# Changes to an antibody Fv against a putative pterin-4-alpha-carbinolamine dehydratase

The binder covered an exposed loop, the adjoining strands and part of a helix on a putative pterin-4-alpha-carbinolamine dehydratase from Pseudomonadota. All structures and effects described here are unverified predictions from a structural model.

Target sequence: MLELLSTDARAALAASGWAPTAGRDAIRKRYQFADFNAAFSFMTRVALKAELMNHHPEWSNSWNVVDITLSTHDANGLTSHDETLAHFIDKAARIAN

Starting Fv: VH: QVQLVQSGAEVQKPGASVKVSCKASGYTFTDNDMNWVRQATGQGLEWMGWMNPKSGETGYAQKFQGRVTLTRNTSISTAYMELTSLRSEDTAVYYCATWVRSEEDPDREDLYWGQGTLVTVSS VL: DIQLTQSPSSLSASVGDSVTITCRASQGVGWGLAWYQQRPGKVPEVLIYAVTIRQSGVPSRFSGSGSGTDFTLTISSLQPEDVATYYCQKDSKYSKTFGQGTRLEIK

Predicted starting complex, target first:
Amino acid sequence: MLELLSTDARAALAASGWAPTAGRDAIRKRYQFADFNAAFSFMTRVALKAELMNHHPEWSNSWNVVDITLSTHDANGLTSHDETLAHFIDKAARIAN
Amino acid sequence: QVQLVQSGAEVQKPGASVKVSCKASGYTFTDNDMNWVRQATGQGLEWMGWMNPKSGETGYAQKFQGRVTLTRNTSISTAYMELTSLRSEDTAVYYCATWVRSEEDPDREDLYWGQGTLVTVSS
Amino acid sequence: DIQLTQSPSSLSASVGDSVTITCRASQGVGWGLAWYQQRPGKVPEVLIYAVTIRQSGVPSRFSGSGSGTDFTLTISSLQPEDVATYYCQKDSKYSKTFGQGTRLEIK
């Protein structure tokens, strides 16, 4: 069973712009791109990583905006899987813009 | 304007069942889990369970497992809580509640409650 | 189910005082911890969610802190309208247990 993230790991995610959510132990971040092609390309890259990890985001897209929420279902909170995917997503977002 | 409107007060006898409705408006009903909470007079809050309106998936607090059923009708944006095998200690105000993402700050959530439904169980 | 224990069960304080209410969880809850205020005759309202985030419209005199299993709600510069019962809640998708409550009165 994966352990929930430490206080230090959570602070690092918050410093990177990932905000806690209401209603459960999860984090959320919104990304804005130049256009739909950039947003979809970003999502495609994230989807491939998520499938490789077998750890998938909850997300939505509206034109050039992507909203992403991360949490680990089986742990009922944030784990190292969320941390790893969050870091990848931020890197992918920098490349797409 | 987000609003949750519950059905009216109920009086029931021990052993009976009650079904409370909660009609949602002002947001997309299927986007947010509906929670049910009760409070006996002068007592604390008790969470009963959650229901996902899109899928119909539910989860119940162990205290209510086997006696509570949470359902919905998405065509009229209404959630339901049914409690069976009623006892006198089930006398309480029953609330529906949901988190809805703030329009002013998308990184924040606001919690909305129904007005409450008094269910009285007496012989 | 996770158990939440609040301390104290009740307290009485004067306008202008700073008070603290603690909540201890039987196991870690991450950021899944909220604080509620219920004024007499009213529905409960959330004050703080995700341990530290004030709900929209909540005065800055309310603050939340803590981590792991130990959490605190602090009310600085107590006002007459703060008379209420305060609850902590484990706030996760699959379980939303409330603490037993702390009744606050003004002297």

Numbering runs sequentially along each chain. Binder residues are marked heavy-chain or light-chain, and unmarked residues belong to the target. Each variant was built on, and compared with, the best design so far, called the reference.

## Heavy-chain P106E and light-chain Y94N

These changes seemed to hurt predicted binding. Heavy-chain P106 had rested against R30, and light-chain Y94 had packed against and hydrogen-bonded to H73. The variant could not be placed reliably, so its contacts offered no explanation, and the starting design remained the reference.

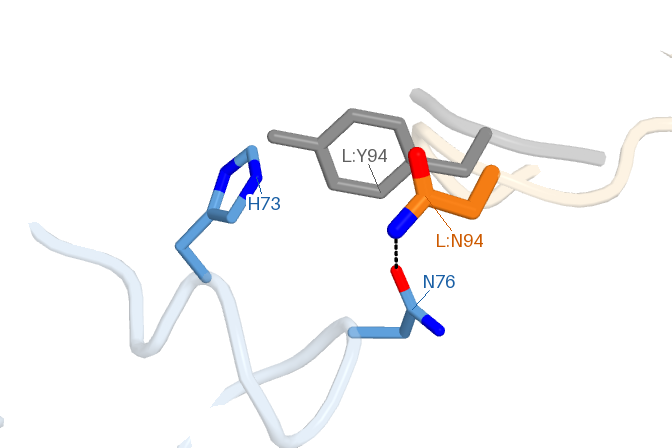
Light-chain Y94N is shown with target H73 and N76, with the old side chain gray, the new one orange and target residues blue. These views use one predicted model apiece and draw its polar contacts as dashes; the text follows the consensus of the predictions, so the two can differ.

## Heavy-chain D107N and light-chain G30S

Predicted affinity rose sharply with this pair, which became the reference. Heavy-chain D107 had only grazed R28, whereas the neutral asparagine packed against A19. Light-chain S30, like the glycine before it, just brushed R10 and D25. Elsewhere, light-chain K93 gained a backbone hydrogen bond with G23, while those from light-chain W31 to D25 and light-chain Y94 to H73 disappeared. The loops may have settled differently, but the contacts did not explain so large a gain.

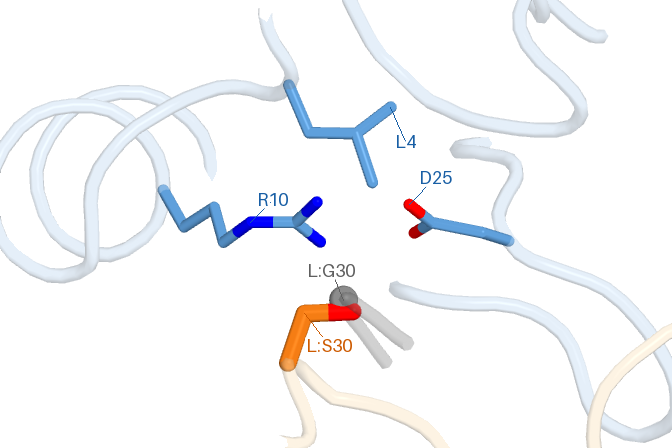
Light-chain G30S is shown with target L4, R10 and D25.

## Heavy-chain E109D and light-chain Y94D

By the model's reckoning, this variant was a stronger binder, and both changes were kept. Heavy-chain D109 gave up contact with T21 but retained the salt bridge to R28 and the hydrogen bond to the A22 backbone. Light-chain D94 mostly lost the tyrosine's packing against N76. Heavy-chain R108 gained a backbone hydrogen bond to R28, suggesting that the shorter acid might have drawn CDR-H3 toward the strand.

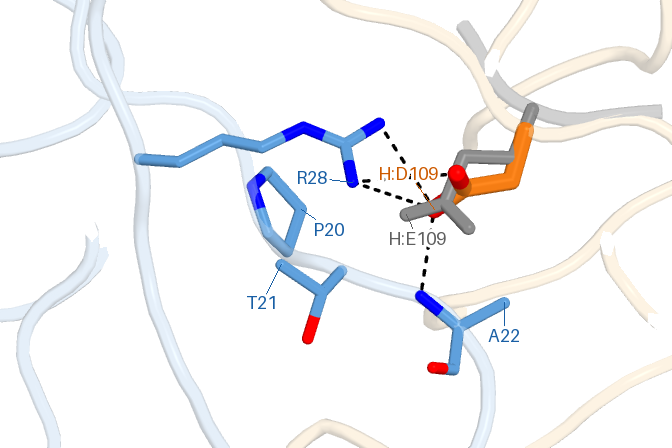
Heavy-chain E109D is shown with target P20, T21, A22 and R28.

## Light-chain K93S and D94A

This pair appeared to weaken modelled binding and was dropped. Light-chain S93 traded the lysine's backbone hydrogen bond with G23 for packing against R24 and a hydrogen bond to the D25 backbone. Light-chain position 94 still only skimmed N76. The new contacts may have been a poor exchange, or the lost aspartate may have mattered indirectly.

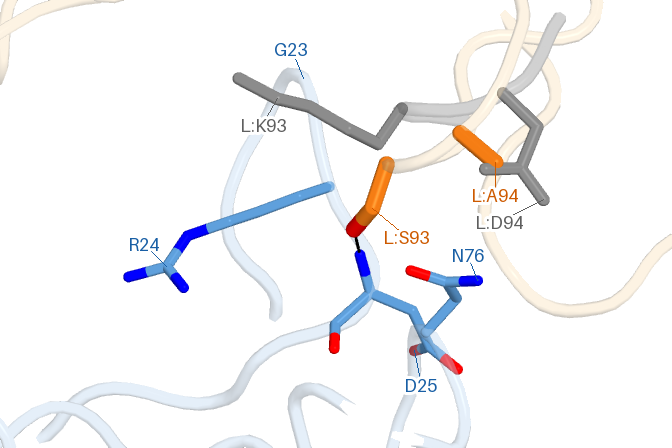
Light-chain K93S and D94A are shown with target G23, R24, D25 and N76.

## Heavy-chain R101E and light-chain K93Q

Computed affinity fell steeply with these changes, and the reference stood. Heavy-chain R101 had packed against R28 and formed a salt bridge with D67, despite lying near the positive charges of R28 and R30. The glutamate lost the bridge and hardly reached R28, while light-chain Q93 lost the backbone bond with G23. Pairing with D67 may have been worth more than relieving repulsion.

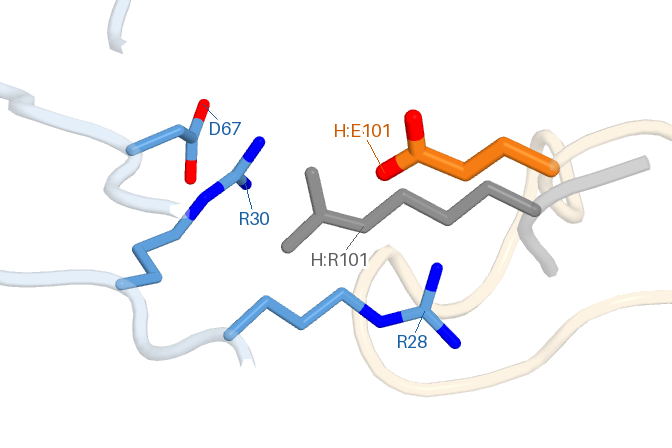
Heavy-chain R101E is shown with target R28, R30 and D67.

## Heavy-chain D109S and light-chain S92T

The model rated this variant a much weaker binder, and it was discarded. Heavy-chain D109 had engaged both A22 and R28, whereas light-chain S92 had merely grazed G23. No dependable pose emerged. Serine cannot form a salt bridge, which made loss of the acid a plausible cause.

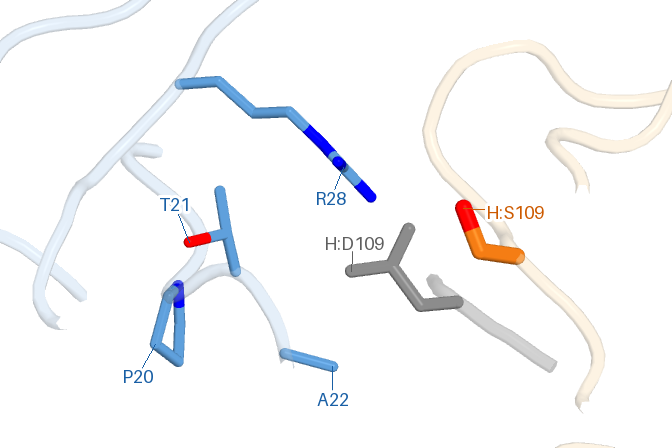
Heavy-chain D109S is shown with target P20, T21, A22 and R28, with the variant laid onto the earlier design's pose.

## Light-chain S30T and W31M

These changes seemed to impair predicted binding and were not kept. Light-chain T30 gained packing against L4. Light-chain W31 had spanned R10, P20, I27 and L78, but methionine reached only R10 and P20. The broad indole ring probably covered this largely hydrophobic patch better than a slender side chain could.

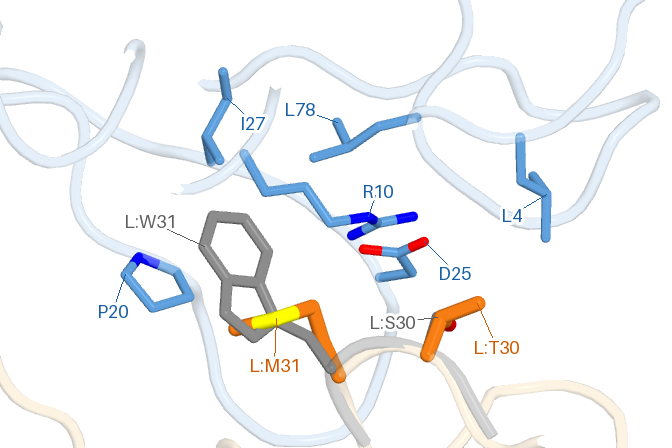
Light-chain W31M and S30T are shown with target L4, R10, P20, D25, I27 and L78.

## Heavy-chain D109E and light-chain W31E

Predicted affinity dropped greatly, leaving the reference unchanged. Heavy-chain E109 made the same contacts as the aspartate, but heavy-chain R108 lost its backbone bond to R28, consistent with acid length influencing the loop. Light-chain E31 packed only against R10, abandoning P20, I27 and L78. Added packing along T21, G23 and R24 evidently did not compensate.

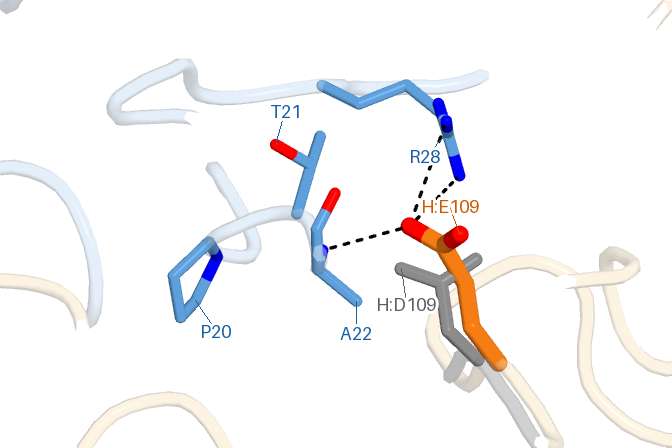
Heavy-chain D109E is shown with target P20, T21, A22 and R28.

## Light-chain W31E and I53L

By the model's estimate, this variant bound more weakly, and it was set aside. Light-chain L53 packed against P20 as the isoleucine had. Light-chain E31 lost all the tryptophan's packing and sat near the like charge of D25, making it the likelier cause.

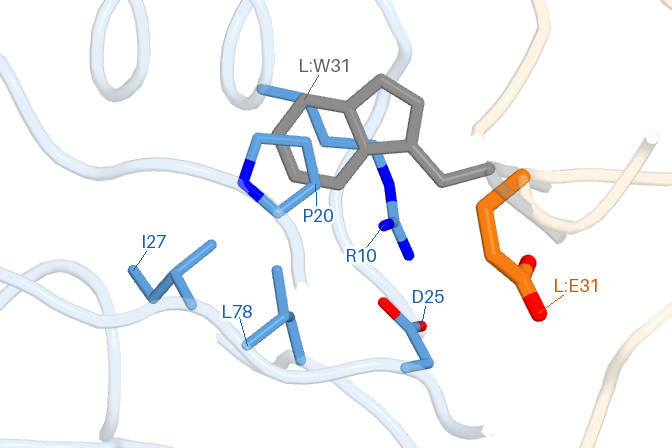
Light-chain W31E is shown with target R10, P20, D25, I27 and L78.

## Heavy-chain R101N and light-chain D91Y

This pair seemed to hurt predicted binding badly and was dropped. It removed both the arginine that paired with D67 and the aspartate that hydrogen-bonded to the G23 backbone. The model found no trustworthy pose, and either loss could have been responsible.

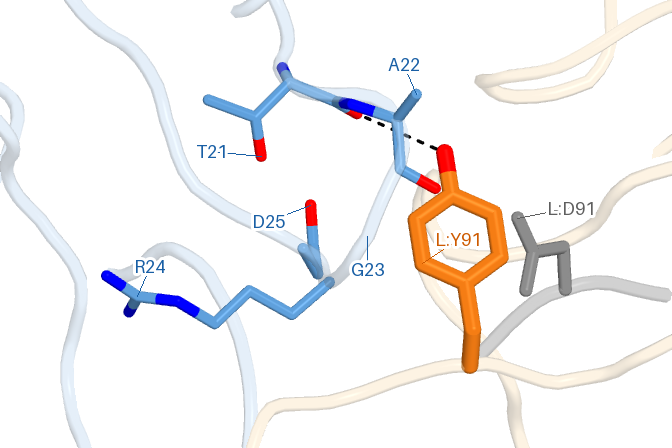
Light-chain D91Y is shown with target T21, A22, G23, R24 and D25.

## Light-chain D91N and K93R

Expected affinity decreased sharply with these conservative changes, so neither was retained. Light-chain N91 lost the hydrogen bond to G23, and light-chain R93 lost its backbone bond to the same residue. Both only brushed the target loop. A carboxylate is generally a stronger hydrogen-bond acceptor than an amide, which may have mattered here.

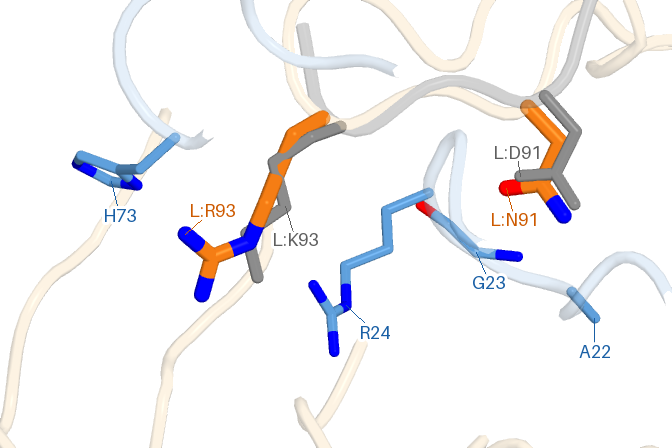
Light-chain D91N and K93R are shown with target A22, G23, R24 and H73.

## Heavy-chain R101K and light-chain S30D

In the model, this variant was a far weaker binder, and the reference stayed. Its pose was too uncertain to assign contacts. Lysine kept the positive charge but lacked the flat guanidinium group that had bridged to D67. The new aspartate could also have been at fault, since light-chain S30 had lain near the acidic D25.

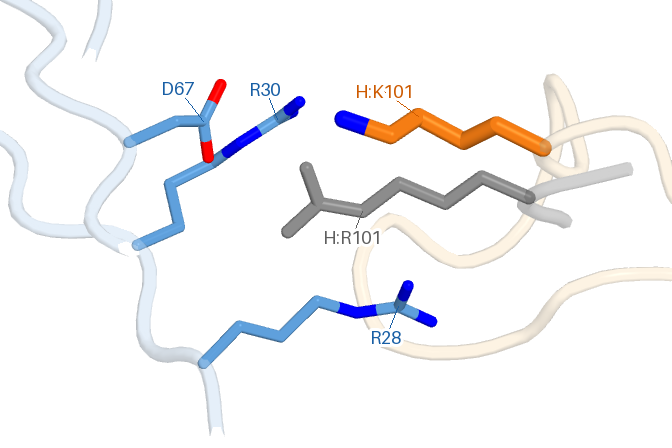
Heavy-chain R101K is shown with target R28, R30 and D67, with the variant laid onto the earlier design's pose.

## Heavy-chain R108Q and light-chain S92Y

These changes appeared very harmful to modelled binding and were discarded. Heavy-chain Q108 preserved the backbone hydrogen bond to R28. Light-chain Y92 packed against L4, where serine had only skimmed G23, and light-chain K93 lost its backbone bond with G23. The bulky ring may have displaced CDR-L3.

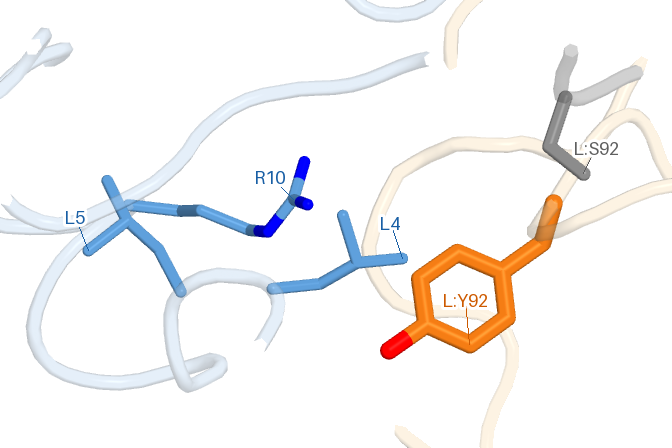
Light-chain S92Y is shown with target L4, L5 and R10, with the old binder laid onto the new pose.

## Heavy-chain N52D and L111M

Predicted affinity increased, and this variant became the reference. Neither position, in CDR-H2 and CDR-H3 respectively, touched the target consistently before or after. Light-chain D91 regained packing against G23, while light-chain K93 lost its backbone bond there. The contacts left the gain unexplained, though an indirect effect on loop shape was possible.

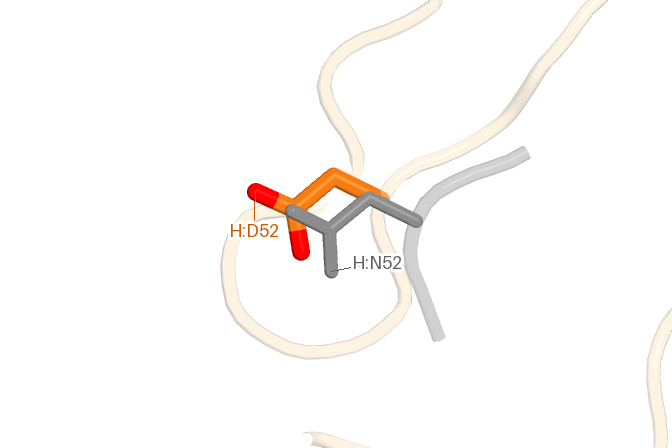
Heavy-chain N52D is shown, with no target residue close enough to draw.

## Heavy-chain R101D and light-chain D94Y

The model judged this variant a much weaker binder, and it was not kept. Heavy-chain D101 formed a salt bridge with R28 in place of the arginine's bridge to D67, and the backbone bond to R28 shifted from heavy-chain R108 to heavy-chain N107. Light-chain Y94 restored packing against N76. As with glutamate at heavy-chain position 101, matching the nearby positive charges apparently did not make up for losing D67.

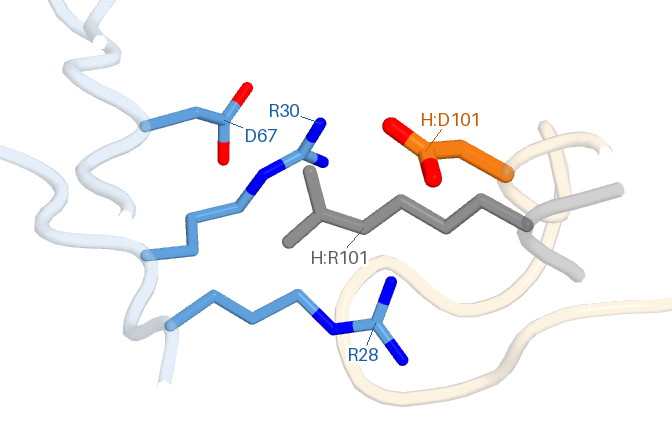
Heavy-chain R101D is shown with target R28, R30 and D67.

## Heavy-chain P106V and light-chain D91G

This pair seemed to damage predicted binding severely and was dropped. Heavy-chain V106 still packed against R30, but it and heavy-chain R108 both lost their backbone bonds to R28. Light-chain G91 no longer held G23, and light-chain W31 slid from R10 and I27 toward R24 and D25. Proline's rigidity, the aspartate's grip or both may have kept the interface aligned.

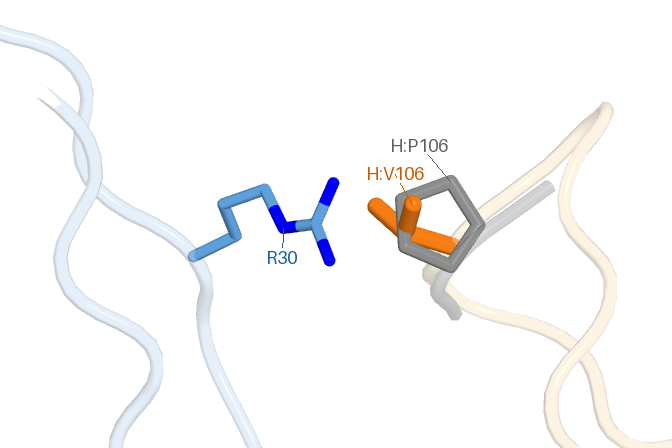
Heavy-chain P106V is shown with target R30.

## Light-chain S30R and Y49S

Computed affinity declined greatly, and the reference held. Light-chain R30 packed against L4 and R10, which the serine had only grazed, but brought a positive charge next to R10. Light-chain S49, in the framework, lost the tyrosine's packing against A22, and heavy-chain R108 lost its bond to R28. Repulsion and lost packing could both have contributed.

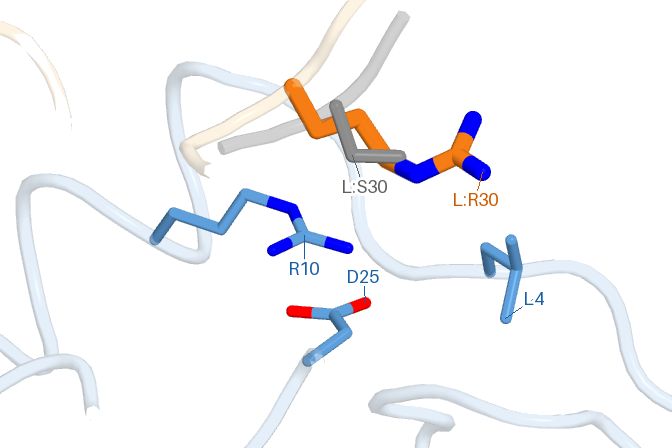
Light-chain S30R is shown with target L4, R10 and D25.

## Light-chain D91I and K93N

By the model's reckoning, this variant was a weaker binder, and it was set aside. Light-chain I91 still packed against G23, but its side chain could not hydrogen-bond to the backbone. Light-chain N93 packed against and hydrogen-bonded to N76, which lysine had only brushed, perhaps offsetting part of the loss.

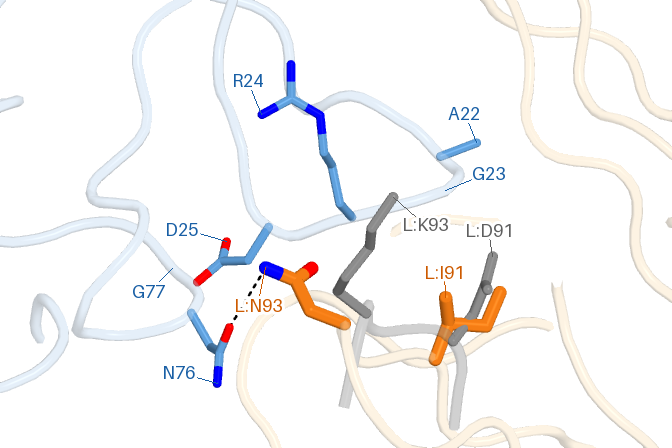
Light-chain K93N and D91I are shown with target A22, G23, R24, D25, N76 and G77.

## The final design

The best design carried heavy-chain N52D, D107N, E109D and L111M with light-chain G30S and Y94D. It was predicted to bind far better than the start, with a confidently modelled interface.

Final Fv: VH: QVQLVQSGAEVQKPGASVKVSCKASGYTFTDNDMNWVRQATGQGLEWMGWMDPKSGETGYAQKFQGRVTLTRNTSISTAYMELTSLRSEDTAVYYCATWVRSEEDPNRDDMYWGQGTLVTVSS VL: DIQLTQSPSSLSASVGDSVTITCRASQGVSWGLAWYQQRPGKVPEVLIYAVTIRQSGVPSRFSGSGSGTDFTLTISSLQPEDVATYYCQKDSKDSKTFGQGTRLEIK

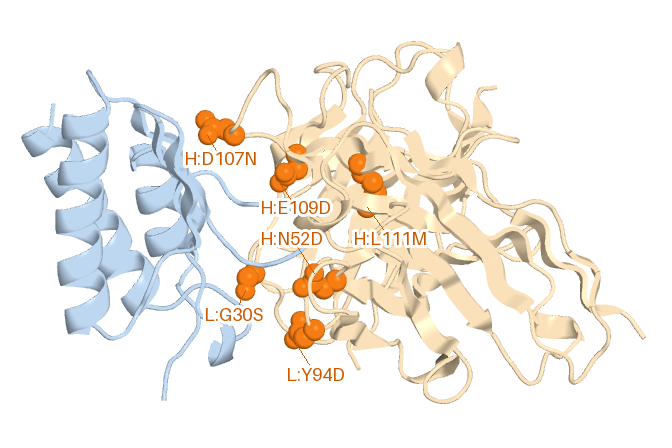
The final complex is shown with the target pale blue, the binder pale orange and side chains that differ from the start as orange spheres.

## What the target wants from a binder

Changes always came in pairs, so preferences at single positions were inferences. On the strands, the predictions favored arginine at heavy-chain 101 to pair with D67, proline at heavy-chain 106 against R30, and a short acid at heavy-chain 109 linking R28 to the A22 backbone. Neutral asparagine at heavy-chain 107, against A19, accompanied the largest gain.

On the other side of the site, they favored tryptophan at light-chain 31 across R10, P20, I27 and L78, and aspartate at light-chain 91, which joined light-chain K96 in hydrogen-bonding to the G23 backbone. Heavy-chain W99 and light-chain Y49 supplied aromatic packing against A22, while light-chain A50 and I53 covered P20.

The predictions argued against replacing heavy-chain R101 or light-chain D91, even conservatively, and against shrinking or charging light-chain 31. Charge at light-chain 30 and bulk at light-chain 92 also fared poorly, so small serines were the favored choice at both.